The surface this nanobody covers on the Enterococcus pyridoxamine 5'-phosphate oxidase-like domain-containing protein combines hydrophobic strand residues, a helical stretch offering hydrogen bonds, and largely polar loops.

The target sequence is: MTTVEAFKKIMDEQTEIALATSVEGVPNVRIVSFFYDELKKCLFFSTFRGNEKIIEFQKNSNVAFTTIPTENTNHVRVHYAQVKKSECTVYDVAEQWIKKIPSYEENIKQAGAMLELYEIHFTEAIVILGMSSRQTIQL

The starting nanobody is: QLQLVESGGGLVQAGGSLRLSCTASGSTYRMGWFRQGPGKEREFVAVIDWDDGSTYYVDSVKGRFTISRDNAKNTLYLQMNSLKSEDTAVYYCAASTTVSFFFQYWGKGTRVTVSS

Folding the sequences together gives this model.
Amino acid sequence: MTTVEAFKKIMDEQTEIALATSVEGVPNVRIVSFFYDELKKCLFFSTFRGNEKIIEFQKNSNVAFTTIPTENTNHVRVHYAQVKKSECTVYDVAEQWIKKIPSYEENIKQAGAMLELYEIHFTEAIVILGMSSRQTIQL
Amino acid sequence: QLQLVESGGGLVQAGGSLRLSCTASGSTYRMGWFRQGPGKEREFVAVIDWDDGSTYYVDSVKGRFTISRDNAKNTLYLQMNSLKSEDTAVYYCAASTTVSFFFQYWGKGTRVTVSS
């Protein structure tokens, strides 16, 4: 399995990232659910309108993240990424979201109007496969 | 399997107040309130986002409703003041036990009727 194939497998199977922000040198971090769009080469997540993290993104769009493994230690780390508000709504991407996380169907139906969709763009990622491999890929 | 039990619903005159409670059978990451009025679809009312403690309200209830949580009792509250006839609905407690999901578990609801 190539490093790119491992990247795609991790991004398809893992459902959460720890997303780090920084405002004037003060870091913050939280866990969000995500899906990765291979065609757009970006990660999507949503959050409630007016959430503290949105204010942080507006002040500093530089972010970093790690996926959160559940069964092994395999994960993806991205040190240099940019976050921006998507032109799409959660309704526009609902099919992809629900395919990955089926319970989001009800949440989008009930609260989708209160959610904003965000994109994380990055050009390189570190793929970590247990203790045996640490490889960087380029988009 | 998390269980959610609402209480505190009832009949109240317009301008009155009610406090709804929802007791969870275990720890939760996110809790909120939804409602479904007569002939309407279920709508979001308020949420406490556990990750940063933020609260969010639908515009129609801002300034009148307050969501709060007592972690020691695993209990979510909705203080409803200045009630209007359009607040008449079945109110549902909703929760998640993981950060991956917004809402996984739902209560059976408690009815609130606001009379003129």

All structures and binding outcomes here are predicted from models, not measured. Residues are numbered sequentially along each chain, not by an antibody scheme. Every mutation is in the binder, and each step modifies the incumbent, the best design so far.

What happens when p.Val99Leu, p.Phe102Val and p.Phe103Asn alter CDR3, the third binding loop? Predicted binding is weaker. In the incumbent, binder Phe102 rests against target Phe48, Tyr104, Asn107 and Leu115. Valine may be too small for that space, but the mutant cannot be placed reliably, and any of the three mutations could contribute.

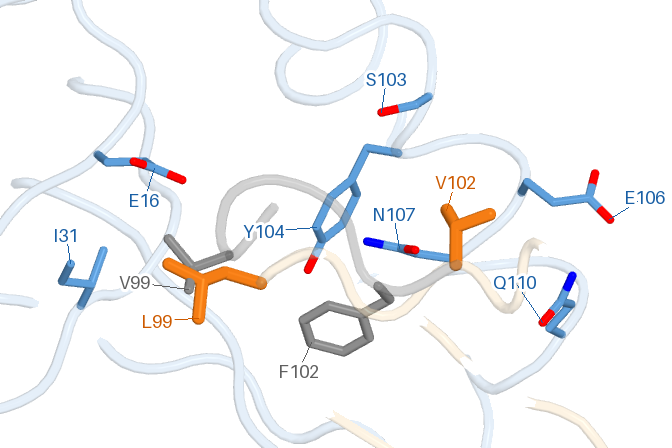
Mutations p.Phe102Val and p.Val99Leu, with old side chains gray, new ones orange, and target residues, including Ile31 and Tyr104, blue. Throughout, dashed lines are the polar contacts of just the one model drawn; only those that persist from model to model count as bonds in the text.

How do p.Asp52Lys, p.Ser100Tyr and p.Phe102Ser fare together? They score far below the incumbent. Binder Ser100 hydrogen-bonds to target Thr15 and Glu16. Replacing it and the binder's Phe102 ring may outweigh any benefit of a lysine near target Glu52, though the new pose is uncertain.

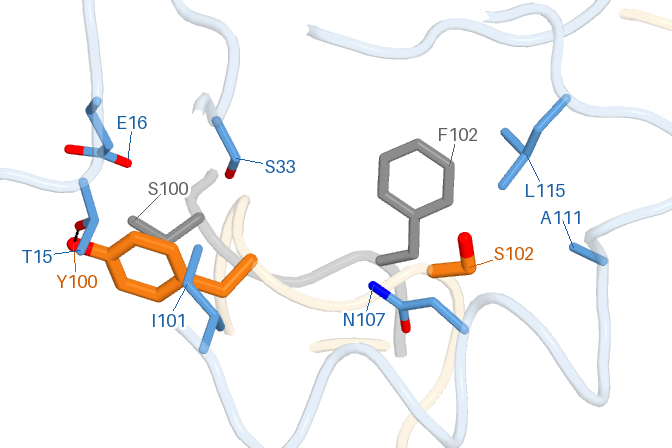
Mutations p.Ser100Tyr and p.Phe102Ser with target Thr15, Glu16 and Leu115.

What about p.Tyr56Lys in CDR2 with p.Phe102Tyr? Computed binding goes down. Binder Tyr56 lies against target Phe48 and Arg49, so lysine might be repelled by the arginine, while a hydroxyl at binder position 102 might be awkward to bury. No dependable pose supports either idea.

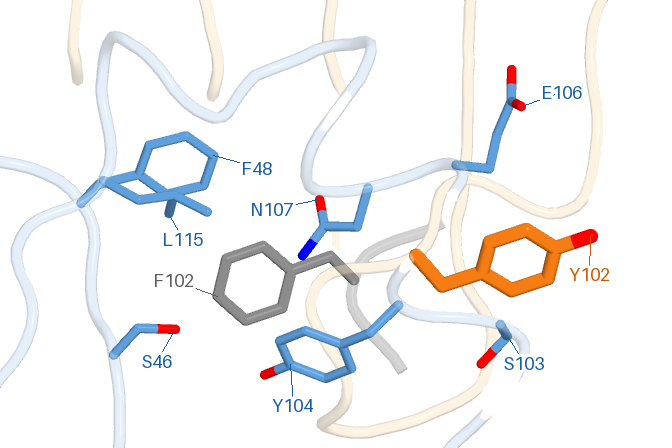
Mutation p.Phe102Tyr with target Phe48, Tyr104 and Leu115.

Where do p.Val47Leu and p.Asp51Trp leave the design? It comes out behind in the prediction. Binder Val47 touches target Phe48, and binder Asp51 grazes target Arg30 and Ile31. Larger side chains could crowd these sites, but the model does not settle on an arrangement.

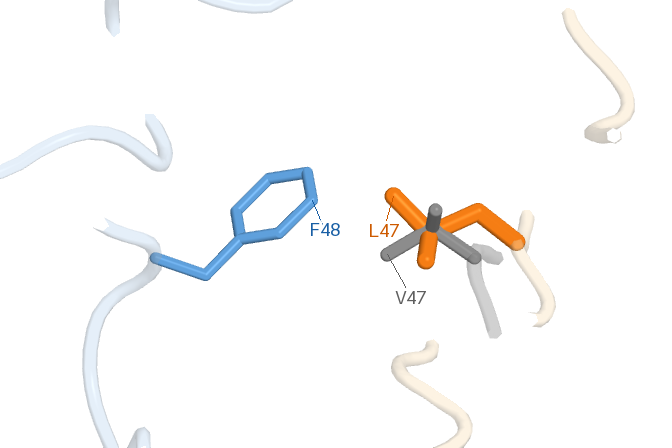
Mutation p.Val47Leu with target Phe48.

What follows from p.Asp52His and p.Val99Tyr? The modelled interaction gets weaker. Histidine removes a negative charge near target Glu52, while the new tyrosine keeps valine's contact with target Ile31 but loses Glu16. That loss may cost more than the charge relief returns.

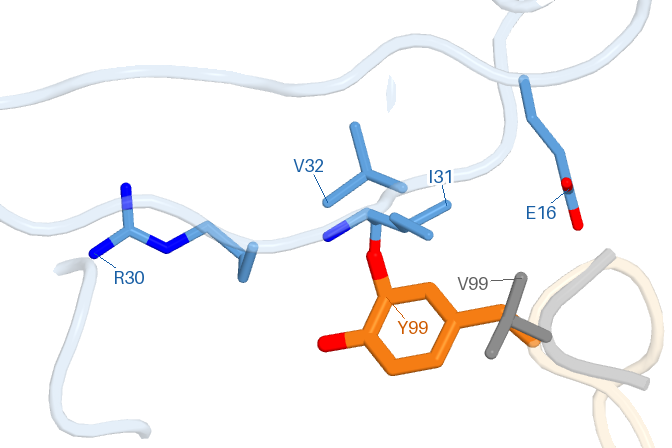
Mutation p.Val99Tyr with target Glu16 and Ile31.

How does the interface respond to p.Phe102Val and p.Phe103Glu? Predicted binding is much weaker. Binder Phe103 bonds to target Asn107 through its backbone, which glutamate could also do. Losing two aromatic rings while adding a charge is a likelier cause, although there is no trustworthy pose to inspect.

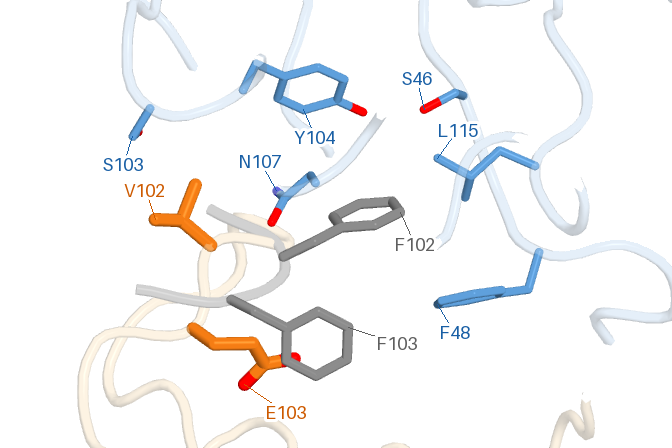
Mutations p.Phe102Val and p.Phe103Glu with target Phe48, Tyr104 and Asn107.

What does p.Asp49Glu do at the edge of CDR2? Computed binding goes up, making this the incumbent. Aspartate only brushes target Asn51, whereas glutamate, one carbon longer, also brushes target Phe48. Such faint contacts do not explain the gain. The new model also has binder Ser100 bonding through its backbone to target Ser103 and Asn107.

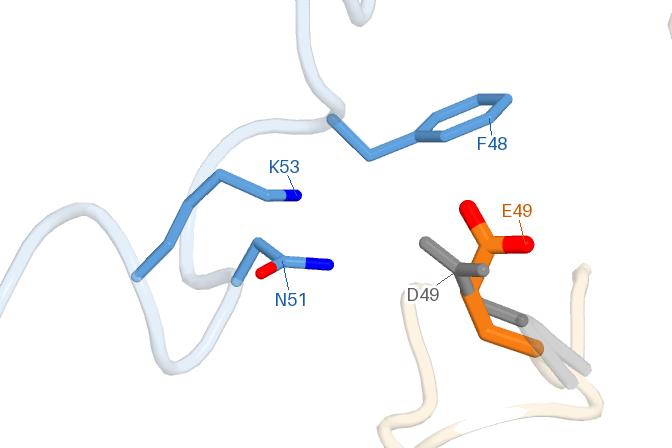
Mutation p.Asp49Glu with target Phe48, Asn51 and Lys53.

On this background, how do p.Ser100Tyr and p.Phe101His compare? The pair scores below the incumbent. Tyrosine reaches target Glu16 and Ile101 but drops the backbone bond to target Ser103. Histidine hydrogen-bonds to that serine but gives up phenylalanine's contact with target Glu106. Binder Phe103 also leaves target Phe48, suggesting that the loop shifts unfavorably.

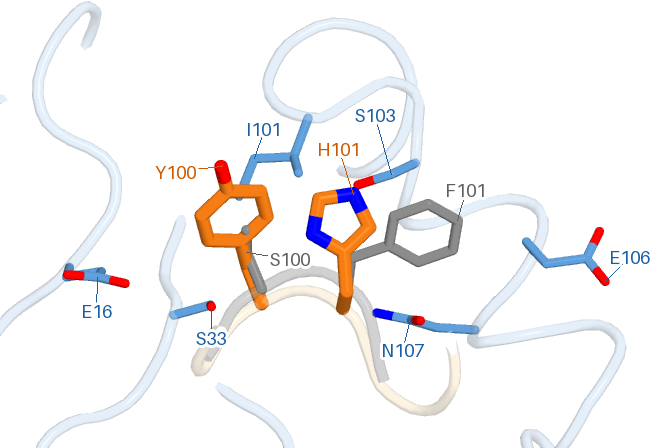
Mutations p.Ser100Tyr and p.Phe101His with target Glu16, Ile101 and Ser103.

What comes of p.Glu49Phe with p.Tyr56Gln? The modelled interaction gets far weaker. Binder Tyr56 had touched target Phe48, Arg49 and Met114 and hydrogen-bonded to the arginine, whereas glutamine meets only target Gly50. The new phenylalanine does reach target Phe48, but apparently cannot offset this loss and the reduced packing of binder Val99 and Phe102.

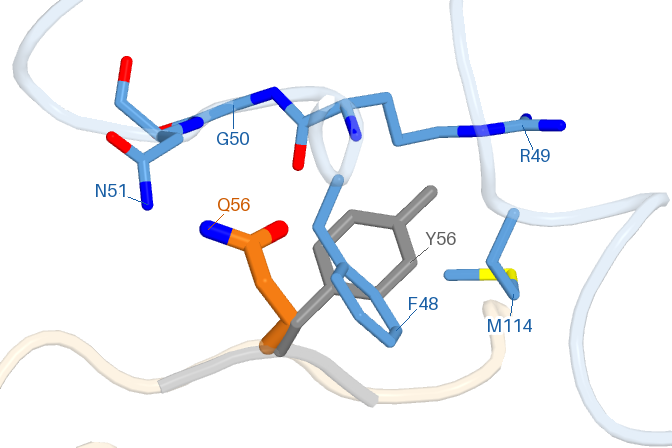
Mutation p.Tyr56Gln with target Phe48, Arg49, Gly50 and Met114.

What is the effect of adding a hydroxyl through p.Phe101Tyr? Predicted binding is weaker. The ring stays on target Ser103 but loses target Glu106, perhaps because its polar tip changes how it sits.

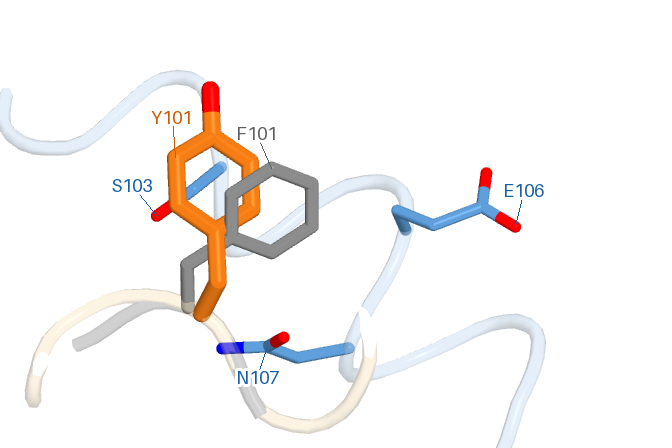
Mutation p.Phe101Tyr with target Ser103 and Glu106.

And p.Tyr56Asp on its own? This step comes out behind in the prediction. The new aspartate and binder Asp59 both form salt bridges with target Arg49, but tyrosine's packing disappears and binder Lys62 ends up near that same positive charge. Charge pairing seems a poor substitute for the broad ring here.

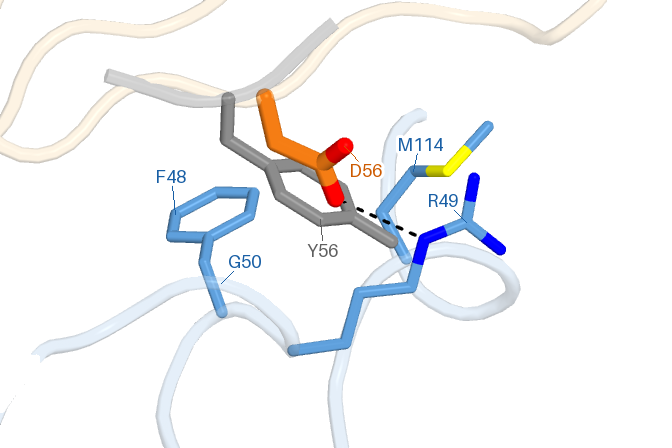
Mutation p.Tyr56Asp with target Phe48, Arg49 and Met114.

How do p.Tyr29Leu, p.Asp52Asn and p.Tyr56Asn turn out? Computed binding goes down. Leucine loses a faint contact with target Ile31, and binder Asn52 removes the like-charge pairing with target Glu52. Binder Asn56 merely skims target Phe48 through Asn51, so lost tyrosine packing is again a plausible cause.

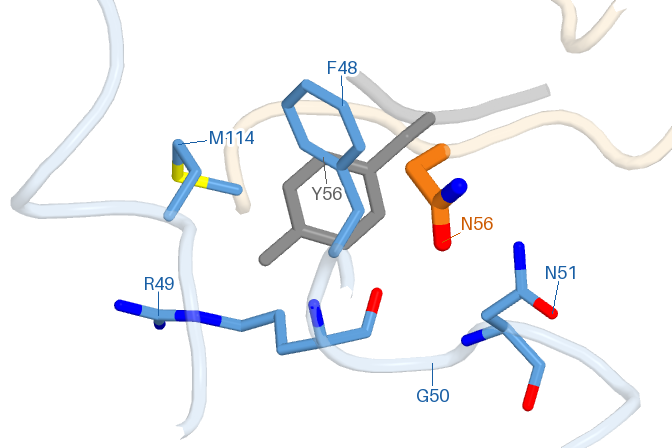
Mutation p.Tyr56Asn with target Phe48, Arg49 and Asn51.

What happens with p.Trp50Leu, p.Ser100Glu and p.Phe101His? Predicted binding is stronger, and all three are carried forward. Binder Glu100 lies against target Ile101 and Ser103, hydrogen-bonds to the latter, and keeps the backbone bond to target Asn107. Histidine retains only target Ser103, and binder position 50 has no stable contact before or after. Elsewhere, binder Arg30 settles against target Phe48 as binder Phe44 and Tyr56 leave it. Glutamate's reach may help, but its contribution is not isolated.

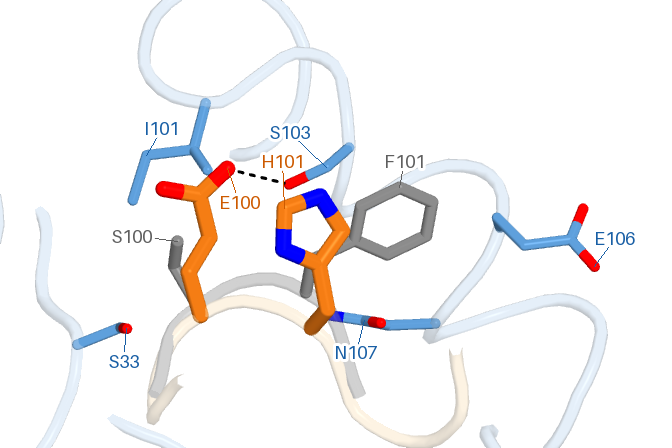
Mutations p.Ser100Glu and p.Phe101His with target Ile101, Ser103 and Asn107.

How does a different ring, p.Tyr56His, compare? It scores below the new incumbent. Histidine exchanges packing against target Arg49 and Met114 for target Phe48, Gly50 and Asn51, plus a bond to the arginine's backbone. Binder Ser54 meanwhile loses its hold on target Asn51 and Glu52, and the added contacts seem not to compensate.

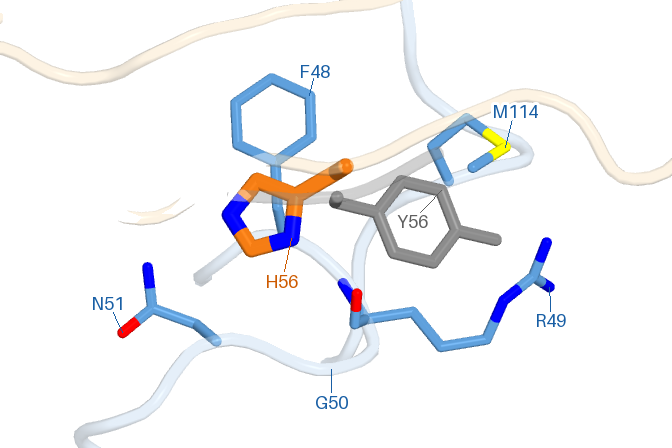
Mutation p.Tyr56His with target Phe48, Arg49, Gly50 and Asn51.

What does p.Val99Lys bring? Computed binding drops sharply. Valine nestles against target Ile31 and Val32, while lysine keeps only the isoleucine, adding a bond to its backbone. A long, charged side chain probably suits this hydrophobic patch poorly, and binder Arg30 and Ser54 lose packing too.

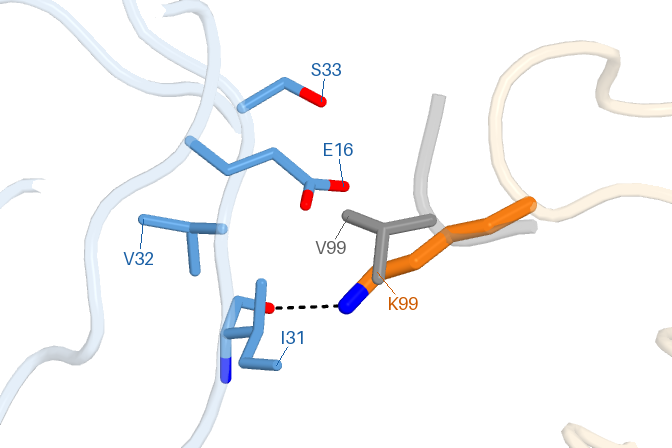
Mutation p.Val99Lys with target Ile31 and Val32.

Where do p.Ser96Gly and p.His101Arg lead? The design comes out ahead in the prediction and becomes the incumbent. Arginine touches target Ser103 as histidine did, binder position 96 makes no lasting contact either way, and binder Phe102 loses target Ala111. These contacts leave the gain unexplained, though altered loop flexibility or attraction to target Glu106 is conceivable.

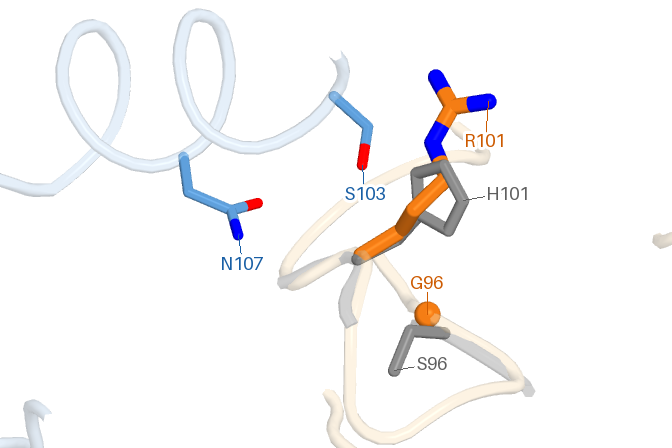
Mutations p.His101Arg and p.Ser96Gly with target Ser103 and Asn107.

What about p.Phe103Tyr? The modelled interaction gets weaker. Both rings contact target Phe48 and Gln110, and the backbone bond to the glutamine persists. The cost may come from accommodating the hydroxyl, or from the lost bond between binder Ser54 and the backbone of target Glu52.

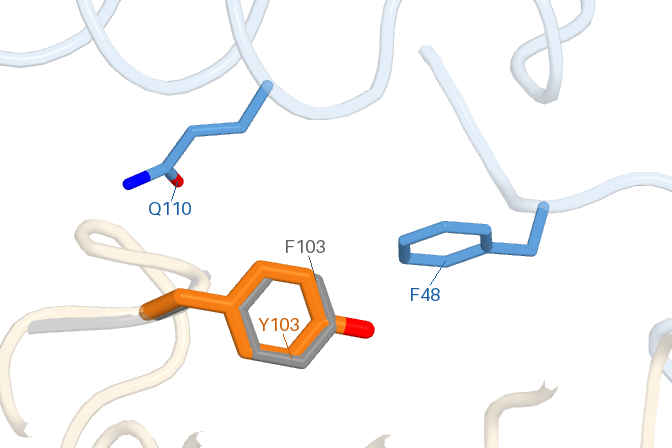
Mutation p.Phe103Tyr with target Phe48 and Gln110.

How do p.Thr28Ala, p.Met31Glu and p.Ser54Ala fare? Predicted binding is weaker. Binder positions 28 and 31 have no consistent target contact, whereas alanine at 54 forfeits serine's contact with target Asn51 and its bond to the target Glu52 backbone. That is a plausible cause, though the other mutations could disturb the nanobody itself.

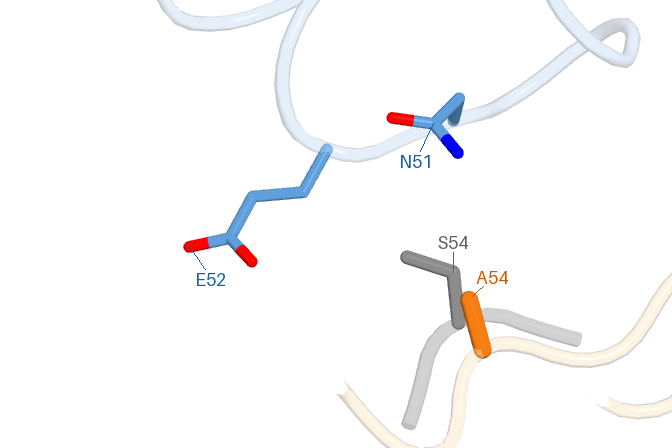
Mutation p.Ser54Ala with target Asn51 and Glu52.

The best design overall carries p.Asp49Glu, p.Trp50Leu, p.Ser96Gly, p.Ser100Glu and p.Phe101Arg. Its predicted binding is far stronger than that of the start, and its interface is modelled with confidence.

Its sequence is: QLQLVESGGGLVQAGGSLRLSCTASGSTYRMGWFRQGPGKEREFVAVIELDDGSTYYVDSVKGRFTISRDNAKNTLYLQMNSLKSEDTAVYYCAAGTTVERFFQYWGKGTRVTVSS

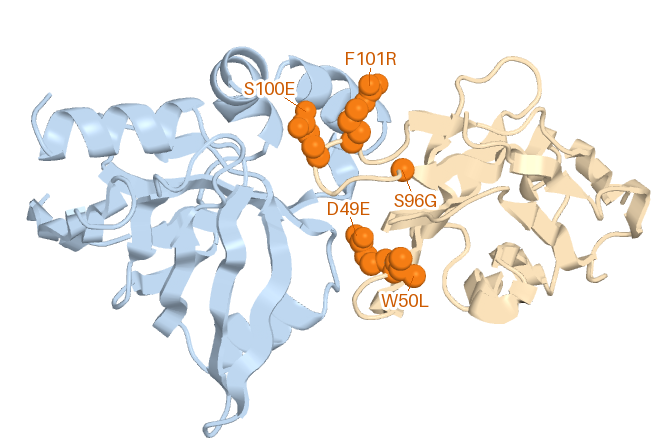
The final complex, with the target pale blue, the binder pale orange, and side chains that differ from the start as orange spheres.

For this target, the predictions favor a hydrophobic core of binder Phe102 and Phe103 against target Phe48 and the helical residues Tyr104, Asn107 and Gln110, supported by binder Phe34, Phe44 and Val47. They also favor compact, nonpolar binder Val99 on target Ile31 and Val32, and binder Tyr56 across target Arg49 and Met114.

Around that core, the preferred binder residues are polar: Glu49, Ser54 bonding to the target backbone, and Glu100 and Arg101 at target Ser103, although those two each arrive with other mutations. The predictions discourage shrinking or hydroxylating the central phenylalanines, replacing binder Tyr56, or putting lysine at binder position 99. They also caution against trading established packing for a new salt bridge or hydrogen bond.